# Mutations in a minibinder designed against an Acinetobacter NlpE domain

The starting design is an 88-residue helical minibinder set against an NlpE C-terminal OB domain-containing protein from Acinetobacter. All structures and outcomes here are computed, so every statement about binding is a prediction and none is a measurement.

Target sequence: MMDTPDTANALDWVGTYQGVLPCHDCSGIDTELELTLDHHFVLKQKILGKSNNNYVNEVKGSFQFLNGSDQMIQLDSSGDSRIYYIGAQFIEMRGDKGQVLDQPESNFKLTKSLE

Starting binder sequence: NRLAELLKISAEALGLMERIGENVRNVSGDENSPEVRSFLRYRRLFAEGRMTEEEAKEFLKNFAPYMDYWQQGRMERLFEAYFEALRQ

Co-folded model of the target and the binder:
Amino acid sequence: MMDTPDTANALDWVGTYQGVLPCHDCSGIDTELELTLDHHFVLKQKILGKSNNNYVNEVKGSFQFLNGSDQMIQLDSSGDSRIYYIGAQFIEMRGDKGQVLDQPESNFKLTKSLE
Amino acid sequence: NRLAELLKISAEALGLMERIGENVRNVSGDENSPEVRSFLRYRRLFAEGRMTEEEAKEFLKNFAPYMDYWQQGRMERLFEAYFEALRQ
Repeated sequence: MMDTPDTANALDWVGTYQGVLPCHDCSGIDTELELTLDHHFVLKQKILGKSNNNYVNEVKGSFQFLNGSDQMIQLDSSGDSRIYYIGAQFIEMRGDKGQVLDQPESNFKLTKSLE
Repeated sequence: NRLAELLKISAEALGLMERIGENVRNVSGDENSPEVRSFLRYRRLFAEGRMTEEEAKEFLKNFAPYMDYWQQGRMERLFEAYFEALRQ
């Protein structure tokens, strides 16, 4: 029969997600977000467009599911309280009210890596 | 109350500014660059409670290249909440 929603969702969403997210004034943000079963995250980001910039910013913290949702998470303050939607094999960056960001020609999704 | 609200907003804003500052330092590659010095001036103004709304707008404009999309929007909203709380 049905497992608890959290157990089933943990098997689907645990892992590492990668992509290049948009920025207002740069070539893009090479982004990796890892979600672990204990509700912790590791977020790594590199600002693209600088030929000599090898720095990858890394932050760690915890996240929580929002208001009874099993598909919306929010990072703690170490992750700038970022909000993501969890889809099938991807996560999507959302606005501060959970809304889809409506930017033509922009992609706010990170896809799950094969790891 | 208002003091508790201001302290919470200020702590969140300073934390975000610190993460933006890491980007400024690392992209510049020089801790003595004009960009790092400018960043530190804005951070000091905010930390000391002396930043004006115009200076906050300047910060957002000048450091947009060092923010991802979330950071810029979040910084804007934190500044808005901060100055609104001050006006009350």

The binder meets the target through helix 1, helix 4 and the loop leading into helix 4. On helix 1, R19 forms a salt bridge with target D80, while N23, N26 and V27 rest on target I47, Y55 and K50, respectively. In the loop, P65 lies against target D25, and D68 pairs with target Q45 and R82. On helix 4, Y69 and Q72 contact target H24, W70 spreads over target S81, R82, I83, M93, G95 and D96, and R77 pairs with target D96.

Each step mutates the binder, starting from the best design so far, and is compared with that design.

## Step 1: R19E

R19, on helix 1, lies against target D80 and forms a salt bridge with it. With glutamate here, the design is expected to be a much weaker binder, and R19 is kept. The model no longer places the binder with confidence. Reversing the charge probably turns attraction to D80 into repulsion.

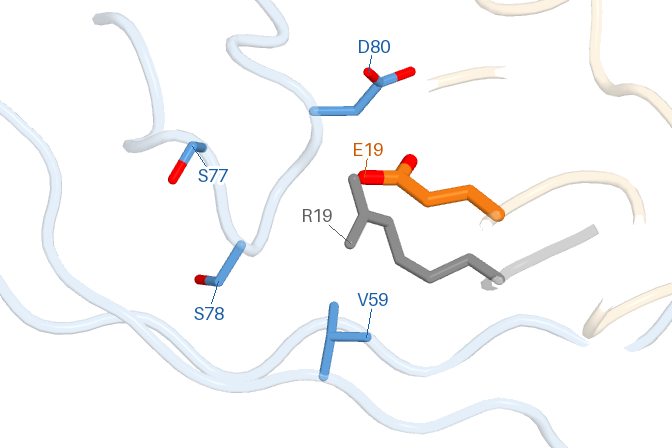
R19E near target V59, S77, S78 and D80, with the old side chain gray, the new one orange and target residues blue. Dashes in these pictures mark polar contacts in a single prediction; the discussion ignores those that don't recur across predictions.

## Step 2: M67I

Loop residue M67 only grazes target C23. Isoleucine is predicted to strengthen binding and is carried forward. It makes equally little contact, but binder V27, Y66 and Y69 gain packing on target N53, K50 and P22, respectively. Y69 and W70 leave target M93, and Y69 loses a hydrogen bond to target Q103. The branched side chain may act indirectly, by adjusting how the loop sits.

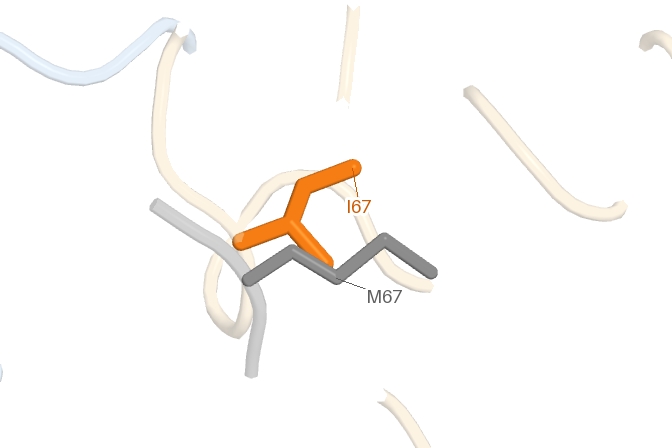
M67I, with no target residue near enough to draw.

## Step 3: R19G and D68E

R19 pairs with target D80, while loop residue D68 touches target I29, hydrogen-bonds to Q45 and forms a salt bridge with R82. The double mutant ranks far lower and is discarded. No reliable bound arrangement emerges. Glycine removes one charge pair and glutamate may displace the other, but this step cannot separate their effects.

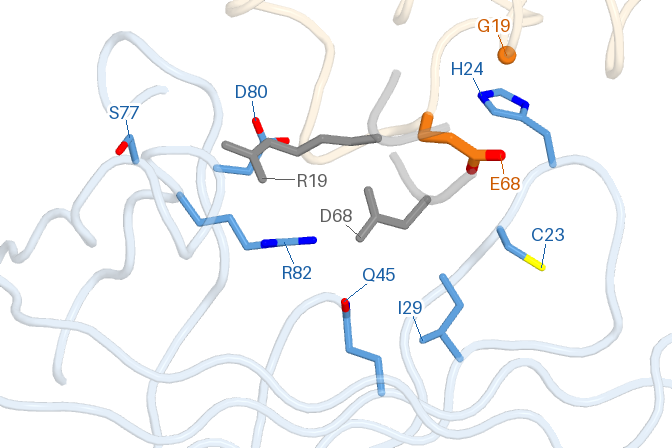
R19G and D68E with target residues including Q45, D80 and R82.

## Step 4: R74E

R74, on helix 4, makes marginal contact with target D96. Glutamate is disfavored by the calculation, so arginine stays. E74 brushes target D80, to which binder Q71 gains a hydrogen bond, while Y69 loses packing on target Q103 and W70 on target R94. A negative charge is probably unwelcome near the two target aspartates.

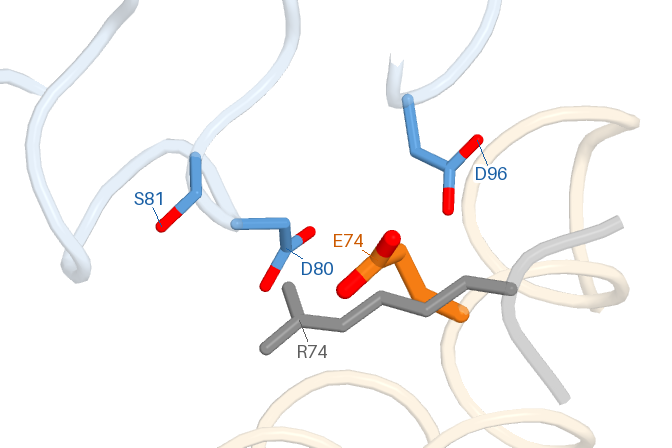
R74E with target D80, S81 and D96.

## Step 5: P65G

P65 sits in the loop against target D25. The glycine variant comes out ahead in the prediction and becomes the best design so far. G65 lightly touches target C23, D25, C26, I47 and K50, while binder N26 and V27 give up some contacts. Removing the proline ring may let the backbone settle closer to the target.

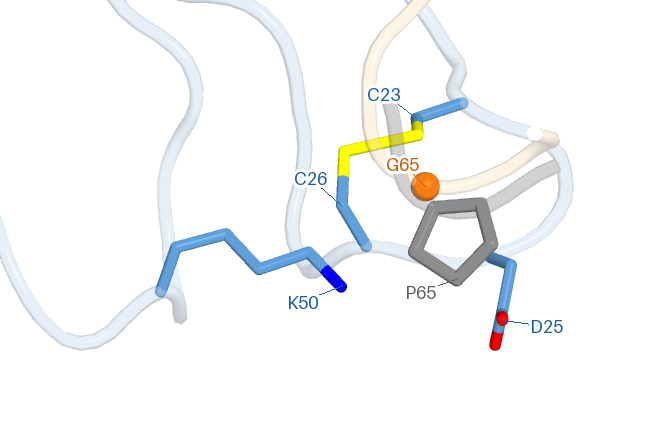
P65G with target C23, D25, C26 and K50.

## Step 6: S28T

S28, on helix 1, just reaches target S51. Threonine leaves predicted binding about the same and is not adopted. Its contact is equally faint, although binder N26 gains a hydrogen bond to target Y55 and R74 packs against target D96. An extra methyl group seems to matter little at this edge.

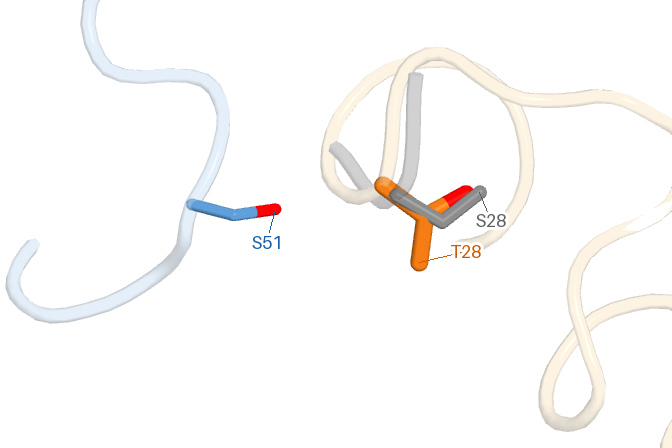
S28T beside target S51.

## Step 7: R77Y

R77, on helix 4, rests on target D96 and forms a salt bridge with it. The tyrosine variant ranks about level, and R77 remains. Y77 has no lasting target contact, and binder R74 also loses a salt bridge to D96, while Q71 gains packing on target R82. The pairings with D96 appear dispensable, perhaps because water competes for them.

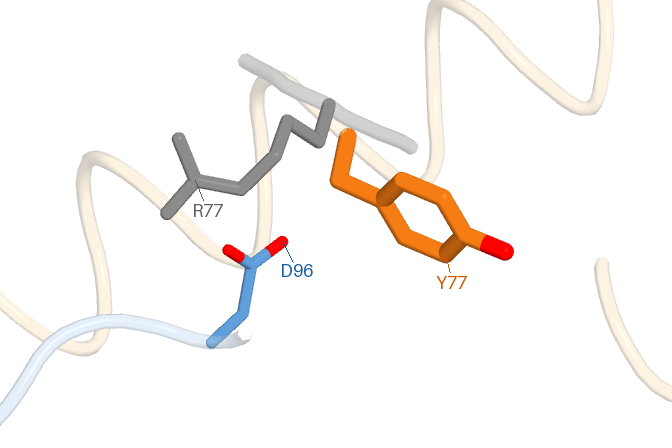
R77Y beside target D96.

## Step 8: E22L

E22, on helix 1, now only skims target Y55. Leucine makes little difference to the prediction and is not kept. It finds no steady partner on the target, so its hydrophobic side chain presumably has nothing to be buried against.

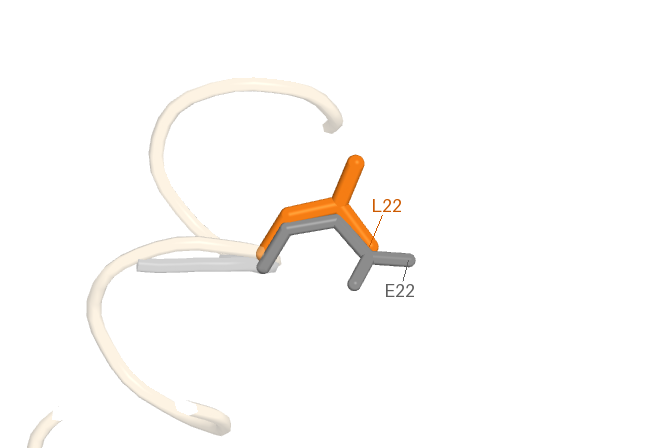
E22L, with no target residue within drawing range.

## Step 9: I67M and Q72Y

Loop residue I67 lightly touches target C23, I29 and I47, and Q72, on helix 4, lies against target H24. Together, the mutations are favored by the calculation, and both are carried forward. The restored M67 stays marginal, Y72 packs against H24, and binder V27 and R74 gain contact with target N53 and D96, respectively. An aromatic ring is a plausible partner for histidine, but neither mutation can be credited alone.

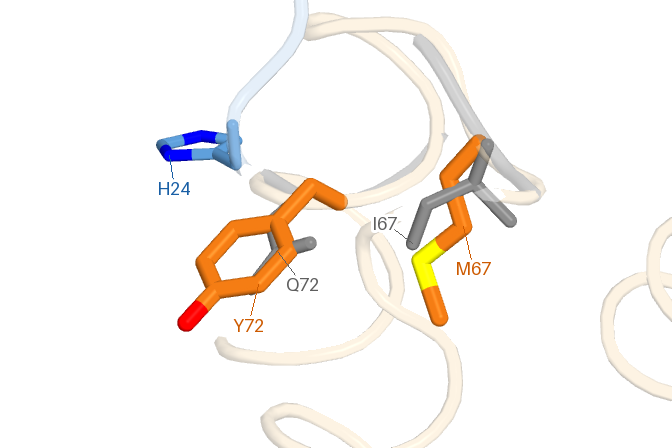
I67M and Q72Y with target H24.

## Step 10: Y69L

Y69, at the start of helix 4, nestles among target P22, C23, H24, Q103 and F108. Leucine is predicted to weaken binding greatly and is rejected. It keeps these partners except Q103, and binder V27, Y66 and R74 lose contacts elsewhere. Hydrophobicity alone seems insufficient, as leucine lacks the reach and flat face of tyrosine.

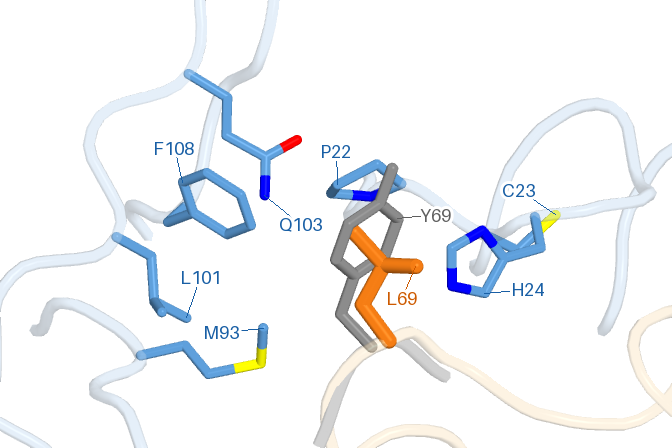
Y69L among target residues including P22, H24, Q103 and F108.

## Step 11: Y69K

The same tyrosine, lying between target P22, C23, H24, Q103 and F108, is changed to lysine. This variant falls far behind in the prediction, and Y69 stays. K69 hydrogen-bonds to target H24 and touches M93 and F108, but leaves P22, C23 and Q103. As with leucine, the likely problem is that it cannot fill the space as the ring does.

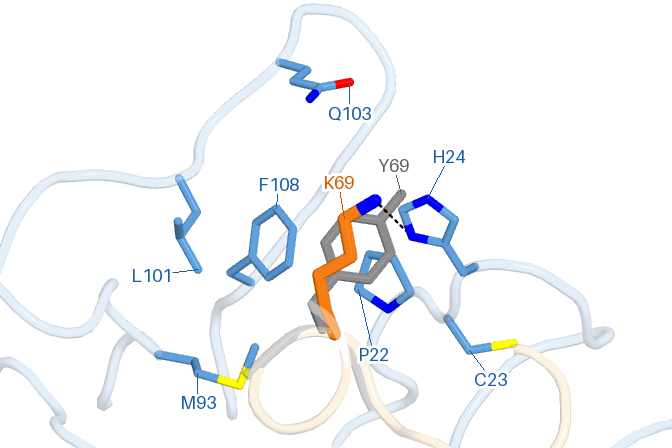
Y69K among target residues including H24, M93 and F108.

## Step 12: A64H

Loop residue A64 makes light contact with target C23, H24 and D25. The histidine variant ranks far lower and is dropped. H64 packs against H24 and D25, but binder Y66 loses target K50 and Q71 loses its hydrogen bond to target D80. The larger side chain may push the loop out of position.

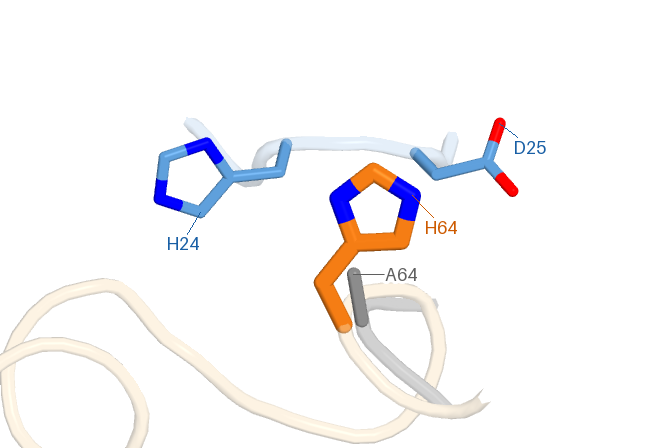
A64H with target H24 and D25.

## Step 13: D68E

D68 hydrogen-bonds to target Q45 and forms a salt bridge with R82. With glutamate as the only change, the design is expected to be a much weaker binder, so aspartate is retained. E68 keeps both interactions and adds target I29. Binder Y69, however, loses packing on target C23 and H24, while gaining hydrogen bonds to P22 and Q103. The extra methylene probably preserves the charge pair at the cost of shifting this neighbor.

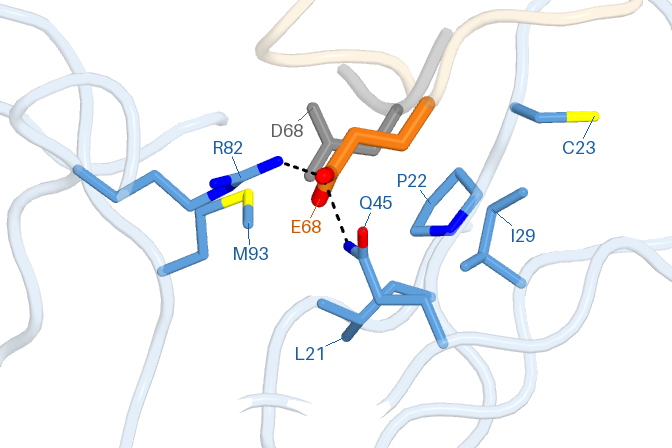
D68E with target residues including I29, Q45 and R82.

## Step 14: W70S

W70, on helix 4, covers target S81, R82, M93, R94, G95 and D96. Serine is predicted to strengthen binding and joins the best design so far. S70 packs only against R82 and M93, and binder R74 lets go of target D96. On helix 1, L16 gains packing on target D80 and V27 on target I47, and N26 gains a backbone hydrogen bond with target N52. The bulky indole may have kept the rest of the binder from seating well.

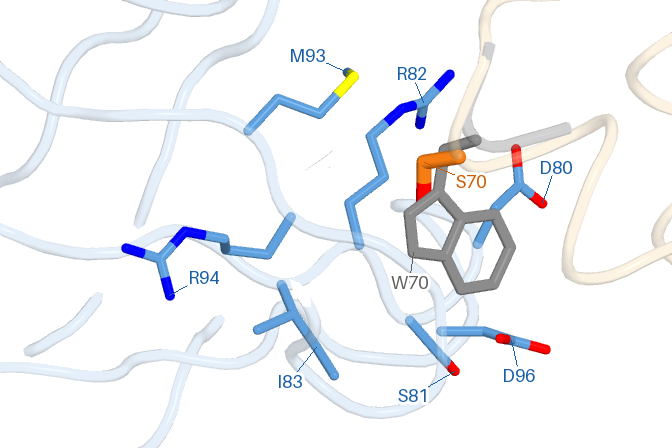
W70S with target residues including R82, M93 and D96.

## Step 15: D68I

D68 now touches target M93 as well as pairing with Q45 and R82. Isoleucine is strongly disfavored by the calculation and is not kept. The binder's placement becomes uncertain. A nonpolar side chain can supply neither the hydrogen bond nor the salt bridge, which likely leaves both polar partners unsatisfied.

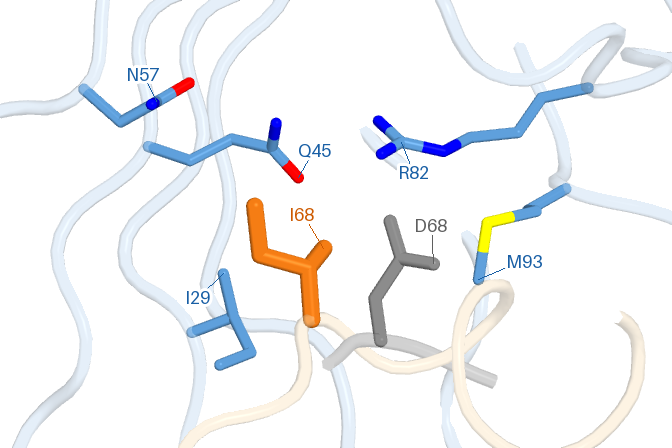
D68I with target residues including Q45, R82 and M93.

## Step 16: G65W

G65 lies lightly against target C23, D25, C26, I47 and K50. Tryptophan comes out far behind in the prediction, and glycine stays. W65 packs against D25 and K50, but binder Y66 loses K50, and N26 and V27 lose their backbone hydrogen bonds with target N52. Taken with the proline result, this suggests there is little room for a side chain.

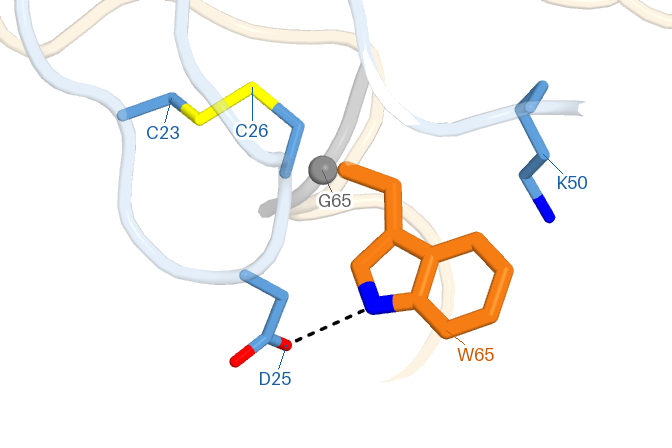
G65W with target C23, D25, C26 and K50.

## Step 17: Y72F

Y72 rests against target H24. Phenylalanine ranks about the same, and tyrosine is retained. F72 packs against H24 too, with no changes elsewhere, so the hydroxyl appears to contribute little.

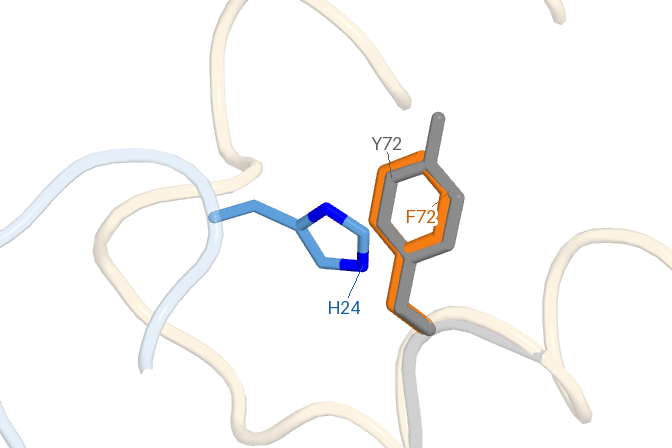
Y72F beside target H24.

## Step 18: L16V

L16, on helix 1, lies against target D80. Valine leaves predicted binding essentially unchanged and is not adopted. It still reaches D80. Binder R19 and Y66 gain packing on target S78 and I47, respectively, perhaps offsetting the loss of the backbone hydrogen bonds with target N52.

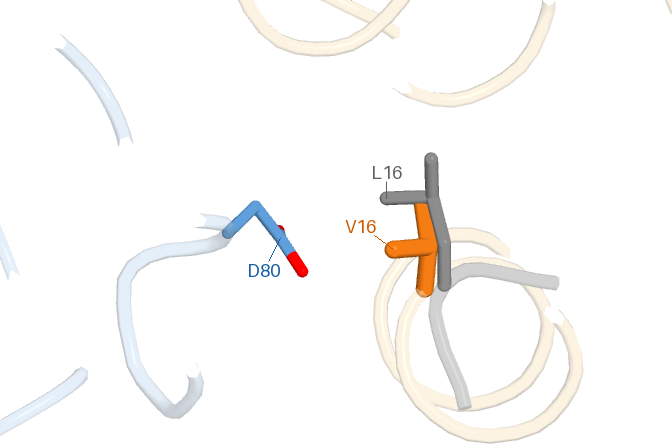
L16V beside target D80.

## Step 19: Y66L and D68N

In the loop, Y66 leans on target K50, while D68 engages target Q45, R82 and M93. The pair of mutations is predicted to weaken binding greatly and is discarded. The model finds no convincing way to seat the binder. Asparagine lacks the charge for the R82 salt bridge and leucine removes the ring beside K50, so either or both could be responsible.

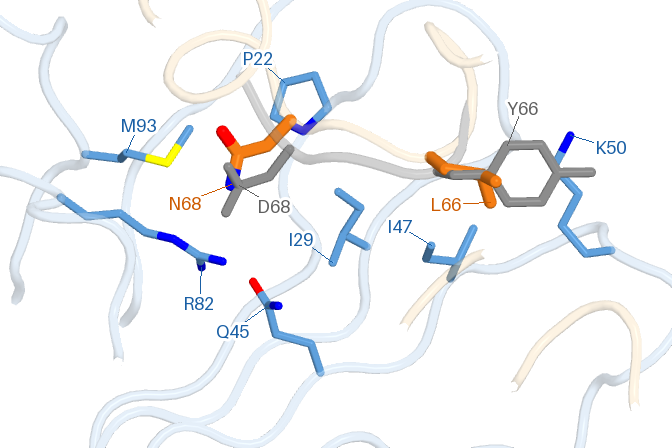
Y66L and D68N with target residues including Q45, K50 and R82.

## The final design

The best design overall is the one from step 14. It carries P65G, W70S and Q72Y, with position 67 back at methionine. It ranks far higher than the starting design, and its interface is predicted with confidence.

Final binder sequence: NRLAELLKISAEALGLMERIGENVRNVSGDENSPEVRSFLRYRRLFAEGRMTEEEAKEFLKNFAGYMDYSQYGRMERLFEAYFEALRQ

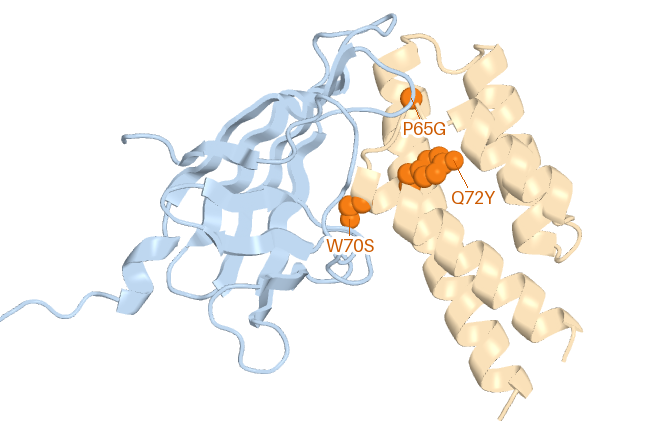
The final complex, with the target pale blue, the binder pale orange and the side chains that differ from the start as orange spheres.

## What the predictions favor against this target

The predictions favor an interface built on binder R19, D68 and Y69. Position 19 suits a positive side chain facing target D80. Position 68 suits a short acidic one that meets target Q45 and R82, and even glutamate fares poorly there. Position 69 favors tyrosine over leucine or lysine, probably because its ring fills the space among target P22, C23, H24, Q103 and F108.

Around these, small residues are favored: alanine at 64, glycine at 65 and serine at 70. Either tyrosine or phenylalanine serves at 72 against target H24, although the ring's benefit was never isolated. Positions 16, 22, 28 and 77 tolerate the substitutions tried.

The calculations argue against acidic residues at 19 or 74, near the target's aspartates, against changing the length or polarity of D68, and against bulk at 64 or 65, where the binder's loop approaches target C23 to C26.